The target is small ribosomal subunit protein bS16 from Spiroplasma.

Target sequence: MVKLRLKRAGKKRAAFYRIVASDARVKRDGEYIELVGTYNPINGEVQLKKDIALKWLQQGAQPTDTVRNLLSKEGVLTDLHNVKLENKKNAPKKDKPAKKAAPKKAVAPKKAAPKKEAEVKEEAAAE

Starting antibody Fv, numbered sequentially along each chain: VH: QVQLVQSGAEVKKPGASVKVSCKASGYTDTYRETHWVRQAPGQGLEWMGYITTYFGSAKYNEKFKGKATMTSDTSASTAYMELSSLRSDDTAVYYCARTDGTYLNFYYWGQGTTVTVSS VL: DIVMTQSPSTLSASVGDRVTITCKASQSIIGEEAWYQQKPGKAPKLLISDDDYRFSGVPSRFSGSGSGTEFTLTISSLQPDDFATYFCQQNRLDSSTFGQGTKLEIK

Predicted starting complex, target first:
């Protein structure tokens, strides 16, 4: 199972995070599969590769609560919902192709605690 | 040891195309994005864009949209950049680069591929 | 959209000098910045990421500082091996910009 997780960035940037796609089974300090974005909780800035985030979510990747909130604020969960609506209109009773498994595994850091946010229900979870 | 090994030098005529390859080897990361940077003779560095290796999604510097096409072959750990409709001002060294996974900055660099466009 | 302007374009200095290269961004940088050294015929070498993180093998005489729109690279005691061109870089997630470069000439 692939998760979208926060990973602490750099030795001197304790409050700066990478948003990464990683295998849930890989150790905290292991390699991640793909960089999805960055998050600076001090000034609240988020940078996202929105197309990559969307593709991972369509593949069934599960965001942590903090990442889900960031994705919602950036409109990615709305984009996911809209893509799913368009797919239903254009392709009756069609299952998505199985996604290709990532050849390497990565794990989210367990040492760093992401900033907490109030959870917003994810619209795309209806799938 | 992580290494980025690029294809060899190319000499092309105006109007032709060229495809540069960048093969990643070593332990640490075959799935992160590959960036492309060009350097014209005697000039500075210009970021051209990146290609992600897992989904093959590309992001281009606006200056190079329509000129460069970036692709990847994840099974071969290889990124490609194709330059189309070559002109003499496309003469440059083209580098591939990757991050170390901790910073967004480019720690790993290919050796560079010289593309010469002349009549 | 972000323009990175380095100064000076060329710098002449003697061995042992303290030199400073400045990079100014056209907008406040909410990303990572870096300094690279490039010698003729070689790929750039990453020296400093963000504030003062030096990569393995980079001499301690190299340091970086700055925030917002201004960033500096300092060489505290210039050595003959430091003859090179230096580039600053702003690296946001989906965009990257290099400064035009500073050629460091050792007298």
């Amino acid at each position: 199972m692939v998760k979208l997780r926060l990973k602490r960035a750099g030795k001197k940037r304790a409050a700066f995070y990478r948003i990464v796609a990683s295998d849930a089974r890989v150790k905290r300090d292991g390699e991640y599969i793909e960089l999805v974005g960055t998050y600076n909780p001090i000034n609240g800035e988020v940078q996202l590769k929105k197309d990559i985030a969307l593709k991972w979510l369509q593949q069934g990747a599960q965001p942590t609560d903090t990442v889900r909130n960031l994705l919602s604020k950036e409109g990615v969960l709305t984009d996911l919902h809209n893509v799913k609506l368009e797919n239903k209109k254009n392709a009756p009773k069609k299952d998505k192709p199985a996604k290709k498994a990532a050849p390497k595994k990565a794990v989210a850091p367990k040492k760093a605690a992401p900033k907490k946010e109030a959870e917003v229900k994810e619209e795309a979870a209806a799938e | 040891q992580v290494q980025l090994v690029q294809s060899g030098a190319e000499v092309k005529k105006p109007g032709a195309s060229v495809k540069v390859s960048c093969k990643a080897s070593g332990y640490t990361d075959t799935y992160r994005e590959t960036h492309w940077v060009r350097q014209a003779p005697g000039q500075g560095l210009e970021w051209m864009g990146y290609i992600t290796t897992y989904f093959g999604s590309a992001k281009y510097n606006e200056k190079f949209k329509g000129k460069a096409t970036m692709t990847s072959d994840t099974s071969a750990s290889t990124a490609y950049m194709e330059l189309s409709s070559l002109r003499s001002d496309d003469t440059a060294v083209y580098y591939c680069a990757r991050t170390d996974g901790t910073y967004l900055n480019f720690y790993y660099w290919g050796q560079g591929t010289t593309v010469t466009v002349s009549s | 959209d972000i323009v990175m302007t380095q100064s000076p374009s060329t710098l002449s200095a003697s061995v042992g000098d303290r030199v400073t290269i400045t990079c100014k961004a056209s907008q406040s940088i909410i990303g990572e910045e870096a300094w690279y050294q490039q010698k003729p015929g070689k790929a750039p070498k990453l020296l400093i990421s963000d504030d003062d993180y030096r990569f393995s093998g980079v001499p301690s005489r190299f340091s970086g500082s700055g925030s917002g729109t201004e960033f500096t690279l300092t060489i505290s005691s210039l050595q003959p091996d430091d003859f090179a061109t230096y580039f600053c870089q702003q690296n946001r997630l989906d965009s990257s910009t290099f400064g035009q470069g500073t050629k460091l000439e050792i007298k």

All structures and outcomes here are computed predictions, not measurements.

## Round 1: VH S57P

In terms of predicted binding, VH S57P is a large step backward from the parent sequence. This CDR-H2 serine hydrogen-bonds to target K55. Proline removes the hydroxyl and the backbone NH and restricts the loop's geometry, so a distorted loop is a plausible cause. The variant cannot be placed reliably on the target, however, which leaves that untested. The serine stays.

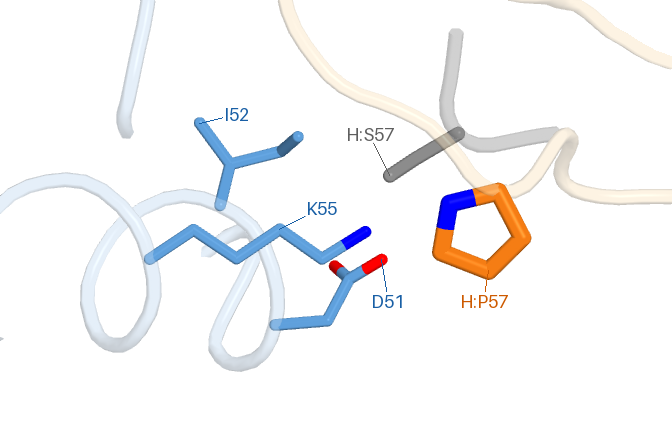
VH S57P overlaid on the parent pose near target D51, I52 and K55, with the old side chain gray, the new one orange and target residues blue. In every panel, a dashed line is a polar contact in that particular model; the description keeps to bonds found in a majority of the models.

## Round 2: VH Y50R and VL G31R

Under VH Y50R and VL G31R, the computed affinity hardly moves. In CDR-H2, VH Y50 lies against target K49; the arginine forms a salt bridge with target D51 but brings its positive charge close to that lysine. In CDR-L1, where glycine has no stable contact, VL R31 reaches target F16 and the backbone of A14.

The binder repositions: VH S57 switches its hydrogen bond from target K55 to D51, VL D94 pairs with target K49, and VL E32 trades its salt bridge with target R18 for a hydrogen bond to Q47. Gains and losses seem to cancel, and neither edit is kept.

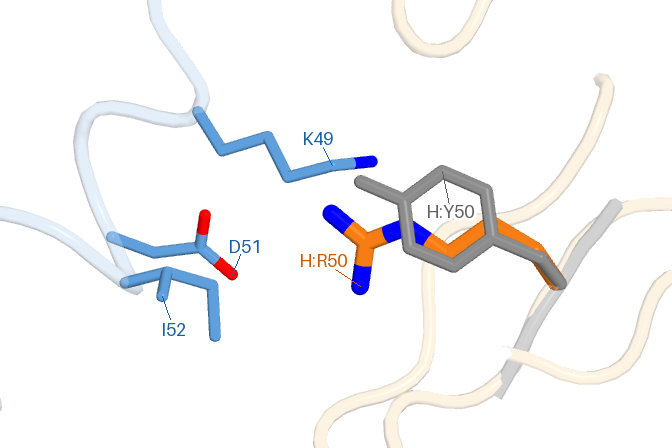
VH Y50R near target K49, D51 and I52, with the old binder superposed on the new pose.

## Round 3: VH E33Y and T52E

With VH E33Y and T52E, predicted affinity is severely compromised. The first edit removes a CDR-H1 salt bridge to target K49. The second puts a carboxylate where the CDR-H2 threonine rests on hydrophobic target I52. Either could be costly, but with both changed and no trustworthy model of the complex, the blame cannot be divided. Both are dropped.

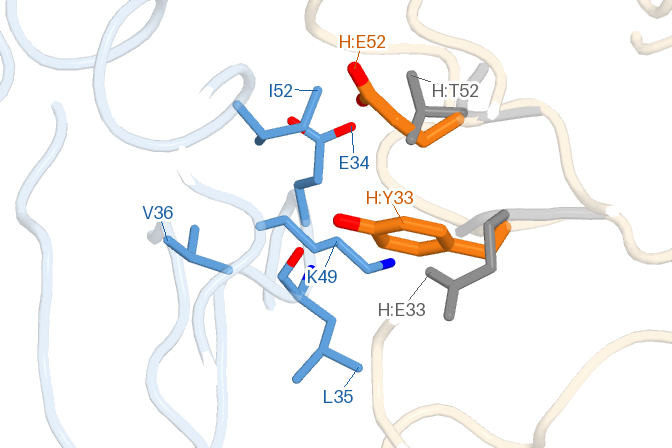
VH E33Y and T52E overlaid on the parent pose, with target E34, L35, V36, K49 and I52.

## Round 4: VH Y54R and VL Y53K

Assuming the binder acquires VH Y54R and VL Y53K, the complex is expected to be about as stable as before. In CDR-H2, arginine preserves the tyrosine's contact with target W56 and adds a hydrogen bond to Q59, suggesting that an aromatic ring is dispensable here. In CDR-L2, VL Y53 has no regular partner, and lysine only grazes target G10. As the pose adjusts, VL E32 meets target F16 and VL D50 pairs with target R18, without net benefit. The parent sequence stands.

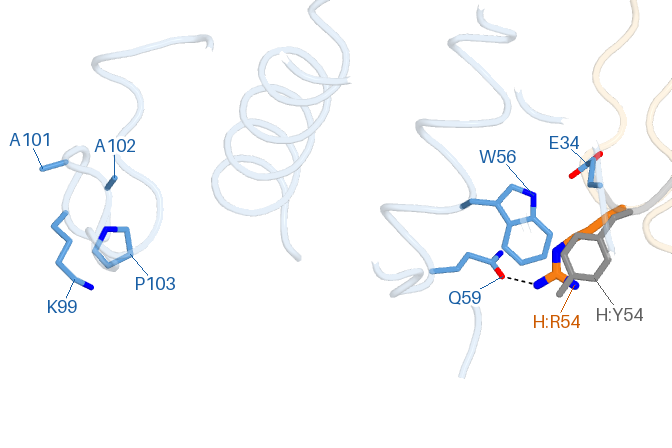
VH Y54R with target residues including E34, W56 and Q59.

## Round 5: VH D100K and VL L93I

When VH D100K and VL L93I are applied, modelled binding strengthens. VL L93, in CDR-L3, sits against target L35, G37, Q47, L48 and K49. Isoleucine covers the same patch and adds a hydrogen bond from its backbone to Q47, so its branching may seat the loop better. VL R92 also settles against target Q47, and VH T102 against target K7 and R18.

VH position 100, in CDR-H3, makes no lasting contact as aspartate or lysine, though an indirect contribution remains possible. Both edits enter the parent sequence.

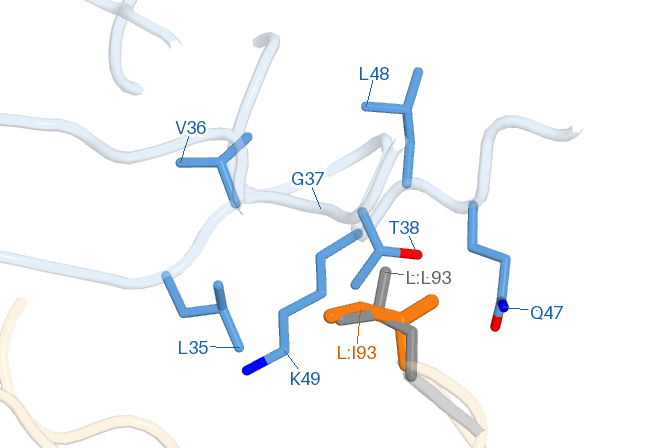
VL L93I among target L35, G37, Q47, L48 and K49.

## Round 6: VH T52Q

If the binder carries VH T52Q, it is predicted to bind less strongly. Glutamine still touches target I52 and extends to hydrogen-bond with E34. But the binder moves, and VH Y54 loses target W56, while VH Y31 picks up that tryptophan and the backbone of target V107. The longer side chain probably disturbs a fit that suits compact threonine, which is retained.

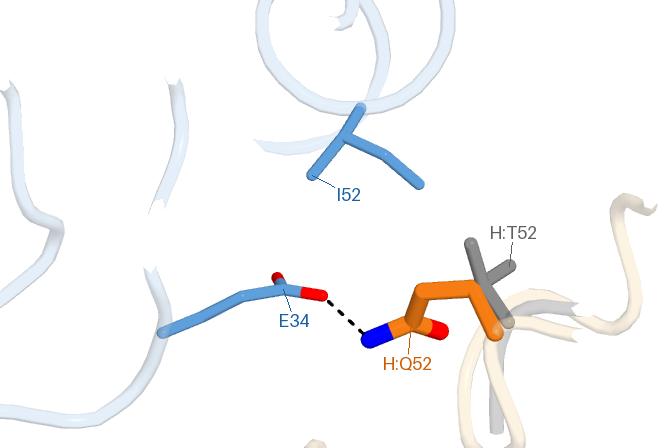
VH T52Q beside target E34 and I52.

## Round 7: VL D94E

For computed binding, VL D94E is an improvement over the parent sequence. The CDR-L3 aspartate only brushes target L48 and K49. Glutamate, a methylene longer, lies against K49, and VL I30 gains contact with target F16. The new carboxylate is also near the negative charge of target D51, but the closer packing apparently outweighs any repulsion. The edit is carried forward.

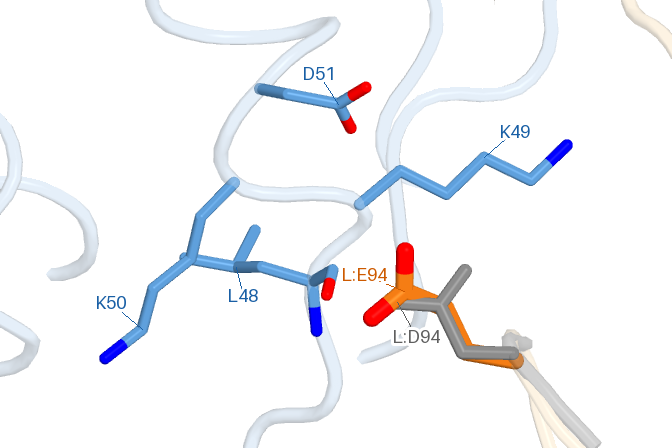
VL D94E with target L48, K49, K50 and D51.

## Round 8: VL I29K

Under VL I29K, predicted affinity moves upward. Neither side chain at this CDR-L1 position holds a contact with the target, so there is no local explanation. The pose does change: in CDR-H1, VH T30 meets target Y32 and hydrogen-bonds to its backbone, while VH Y31 forms a main-chain hydrogen bond with the backbone of target I33. These may more than repay the loss of VH R32's packing against target Y32 and of the salt bridge between VL R92 and target E45. The lysine joins the parent sequence.

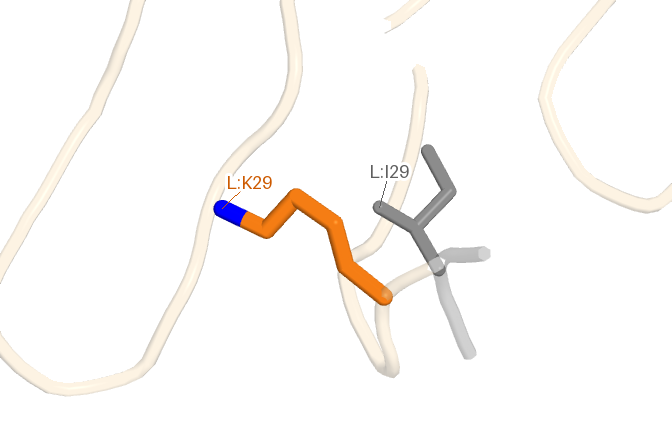
VL I29K, with no target residue near enough to be drawn.

## Round 9: VH K100Q

With VH K100Q, modelled affinity is essentially unaltered. Glutamine, like lysine, finds no consistent partner on the target. A positive charge therefore looks unnecessary here, although removing the original aspartate could still have mattered in round 5. Lysine stays.

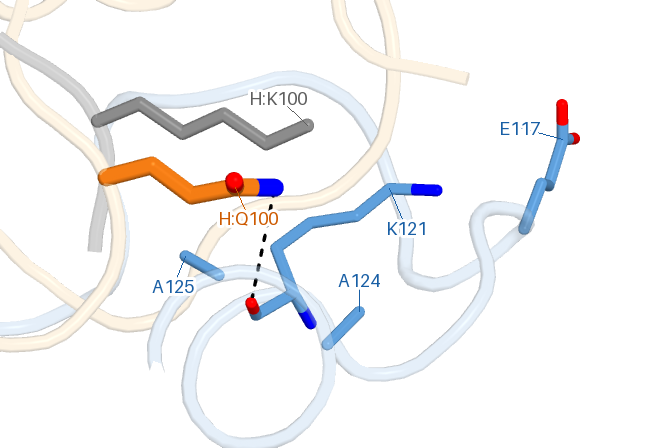
VH K100Q with target E117, K121, A124 and A125.

## Round 10: VH Y50F

Given VH Y50F, the complex is predicted to remain about as stable. Phenylalanine lies against target K49 as tyrosine does, despite some movement of the binder. The ring presumably suffices to meet the lysine's aliphatic stem, with little help from the hydroxyl. The edit is not adopted.

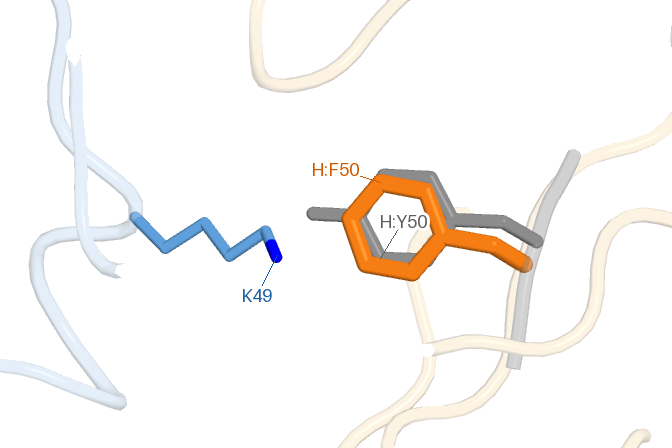
VH Y50F beside target K49.

## Round 11: VH Y54N and Y103L

When VH Y54N and Y103L are applied, binding is expected to persist nearly unchanged. VH Y54 rests on target W56 and P109, whereas asparagine hydrogen-bonds to target E34, and in the adjusted pose VH S57 bonds to target D51. These polar contacts may compensate for the lost packing. In CDR-H3, VH Y103 only skims target K11 and R18, and leucine is similarly peripheral, just reaching R18. Neither edit is kept.

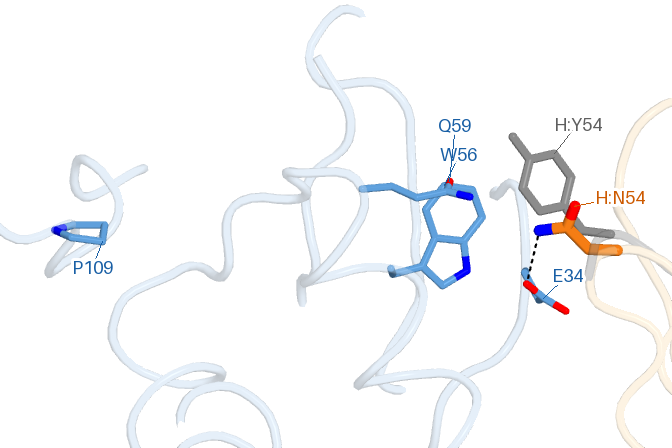
VH Y54N with target E34, W56, Q59 and P109.

## Round 12: VH T52N

If the binder takes VH T52N, it is computed to bind far less strongly. Like glutamine in round 6, asparagine keeps target I52, hydrogen-bonds to E34 and displaces the binder. VH Y50 comes off target K49, and VH T30 stops packing against target Y32; new contacts from VH Y31, S57 and T102 do not make up the difference. Since the shorter amide also fares badly, length alone is an unlikely explanation. Threonine's branched shape may be what matters, and it stays.

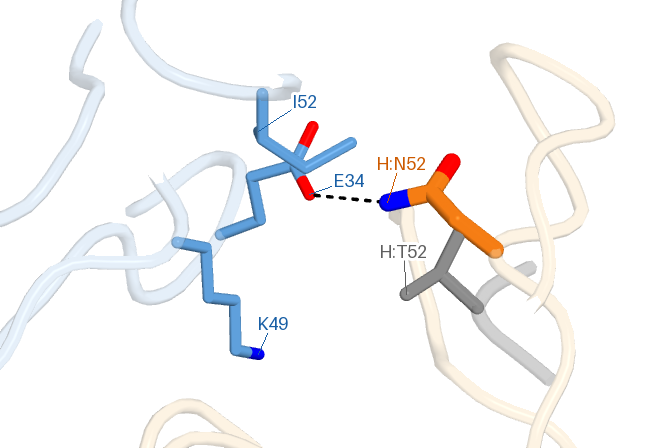
VH T52N with target E34, K49 and I52.

## Round 13: VH K59N and VL E32Y

In predicted binding, VH K59N with VL E32Y is a step backward from the parent sequence. The CDR-H2 edit removes only a glancing contact with target D51. In CDR-L1, tyrosine replaces the salt bridge to target R18 with packing against F16, R18 and T38 and a hydrogen bond to T38.

The binder shifts, recovering the contacts given up in round 8 but losing those gained by VH T30 and Y31. That exchange or the missing charge pair could explain the decline, though neither edit is tested alone. Both are set aside.

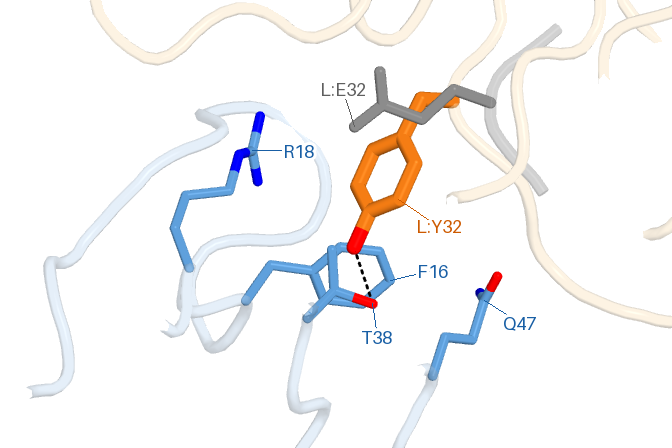
VL E32Y with target F16, R18, T38 and Q47.

## Round 14: VH T102K

Under VH T102K, computed affinity falls sharply. This CDR-H3 threonine nestles against target K7, A9 and R18. Lysine keeps the backbone hydrogen bond to R18 but loses the packing, plausibly because a long, positive side chain fits poorly among basic residues. The binder moves, and VH T30 and Y31 again lose their hydrogen bonds to target Y32 and I33. Added packing from VH R32 and L104 does not compensate, and the edit is dropped.

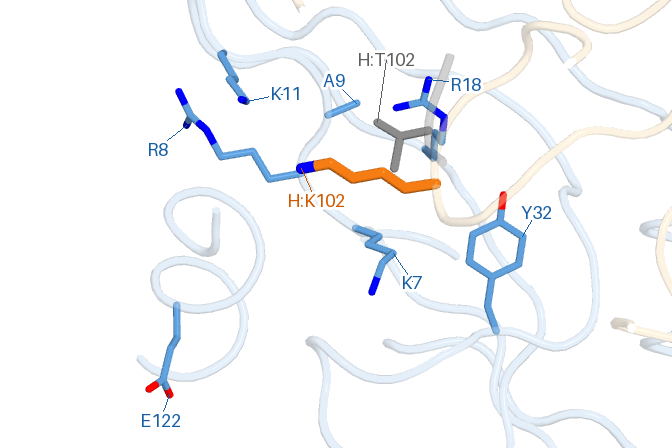
VH T102K with target residues including K7, A9, R18 and Y32.

## The best design and what the target favors

The best design is the round 8 sequence, carrying VH D100K and VL I29K, L93I and D94E. It is predicted to bind far better than the start, with a confidently modelled interface.

Final sequence: VH: QVQLVQSGAEVKKPGASVKVSCKASGYTDTYRETHWVRQAPGQGLEWMGYITTYFGSAKYNEKFKGKATMTSDTSASTAYMELSSLRSDDTAVYYCARTKGTYLNFYYWGQGTTVTVSS VL: DIVMTQSPSTLSASVGDRVTITCKASQSKIGEEAWYQQKPGKAPKLLISDDDYRFSGVPSRFSGSGSGTEFTLTISSLQPDDFATYFCQQNRIESSTFGQGTKLEIK

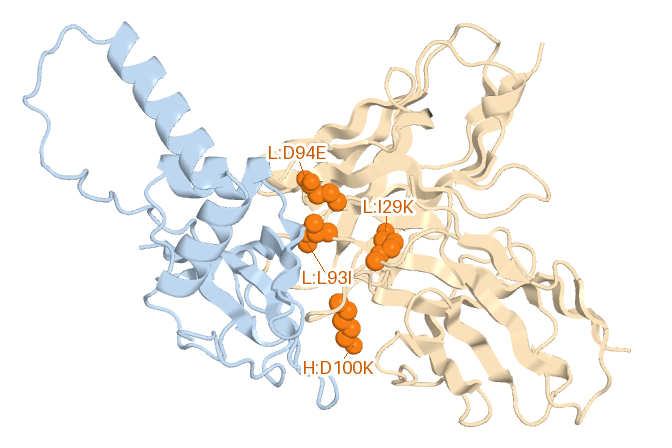
The whole final complex, with the target pale blue, the binder pale orange and side chains that differ from the start as orange spheres.

The predictions favor threonine at VH 52, against target I52, and at VH 102, against target K7, A9 and R18. Around target K49 they favor a branched hydrophobic residue at VL 93 and glutamate at VL 94. The best design also keeps acidic partners for target K49 and R18, in VH E33 and VL E32, although each is replaced only alongside another edit. Hydrogen bonds from VH T30 and Y31 to the target backbone accompany better predicted binding. Aromatic VH F55 covers target I52, K55, W56 and Q59, but is never varied.

VH 50, 54, 100 and 103 appear more tolerant. The models argue against proline at VH 57, amides at VH 52 and lysine at VH 102, and suggest judging any new hydrogen bond by what happens to the rest of the interface.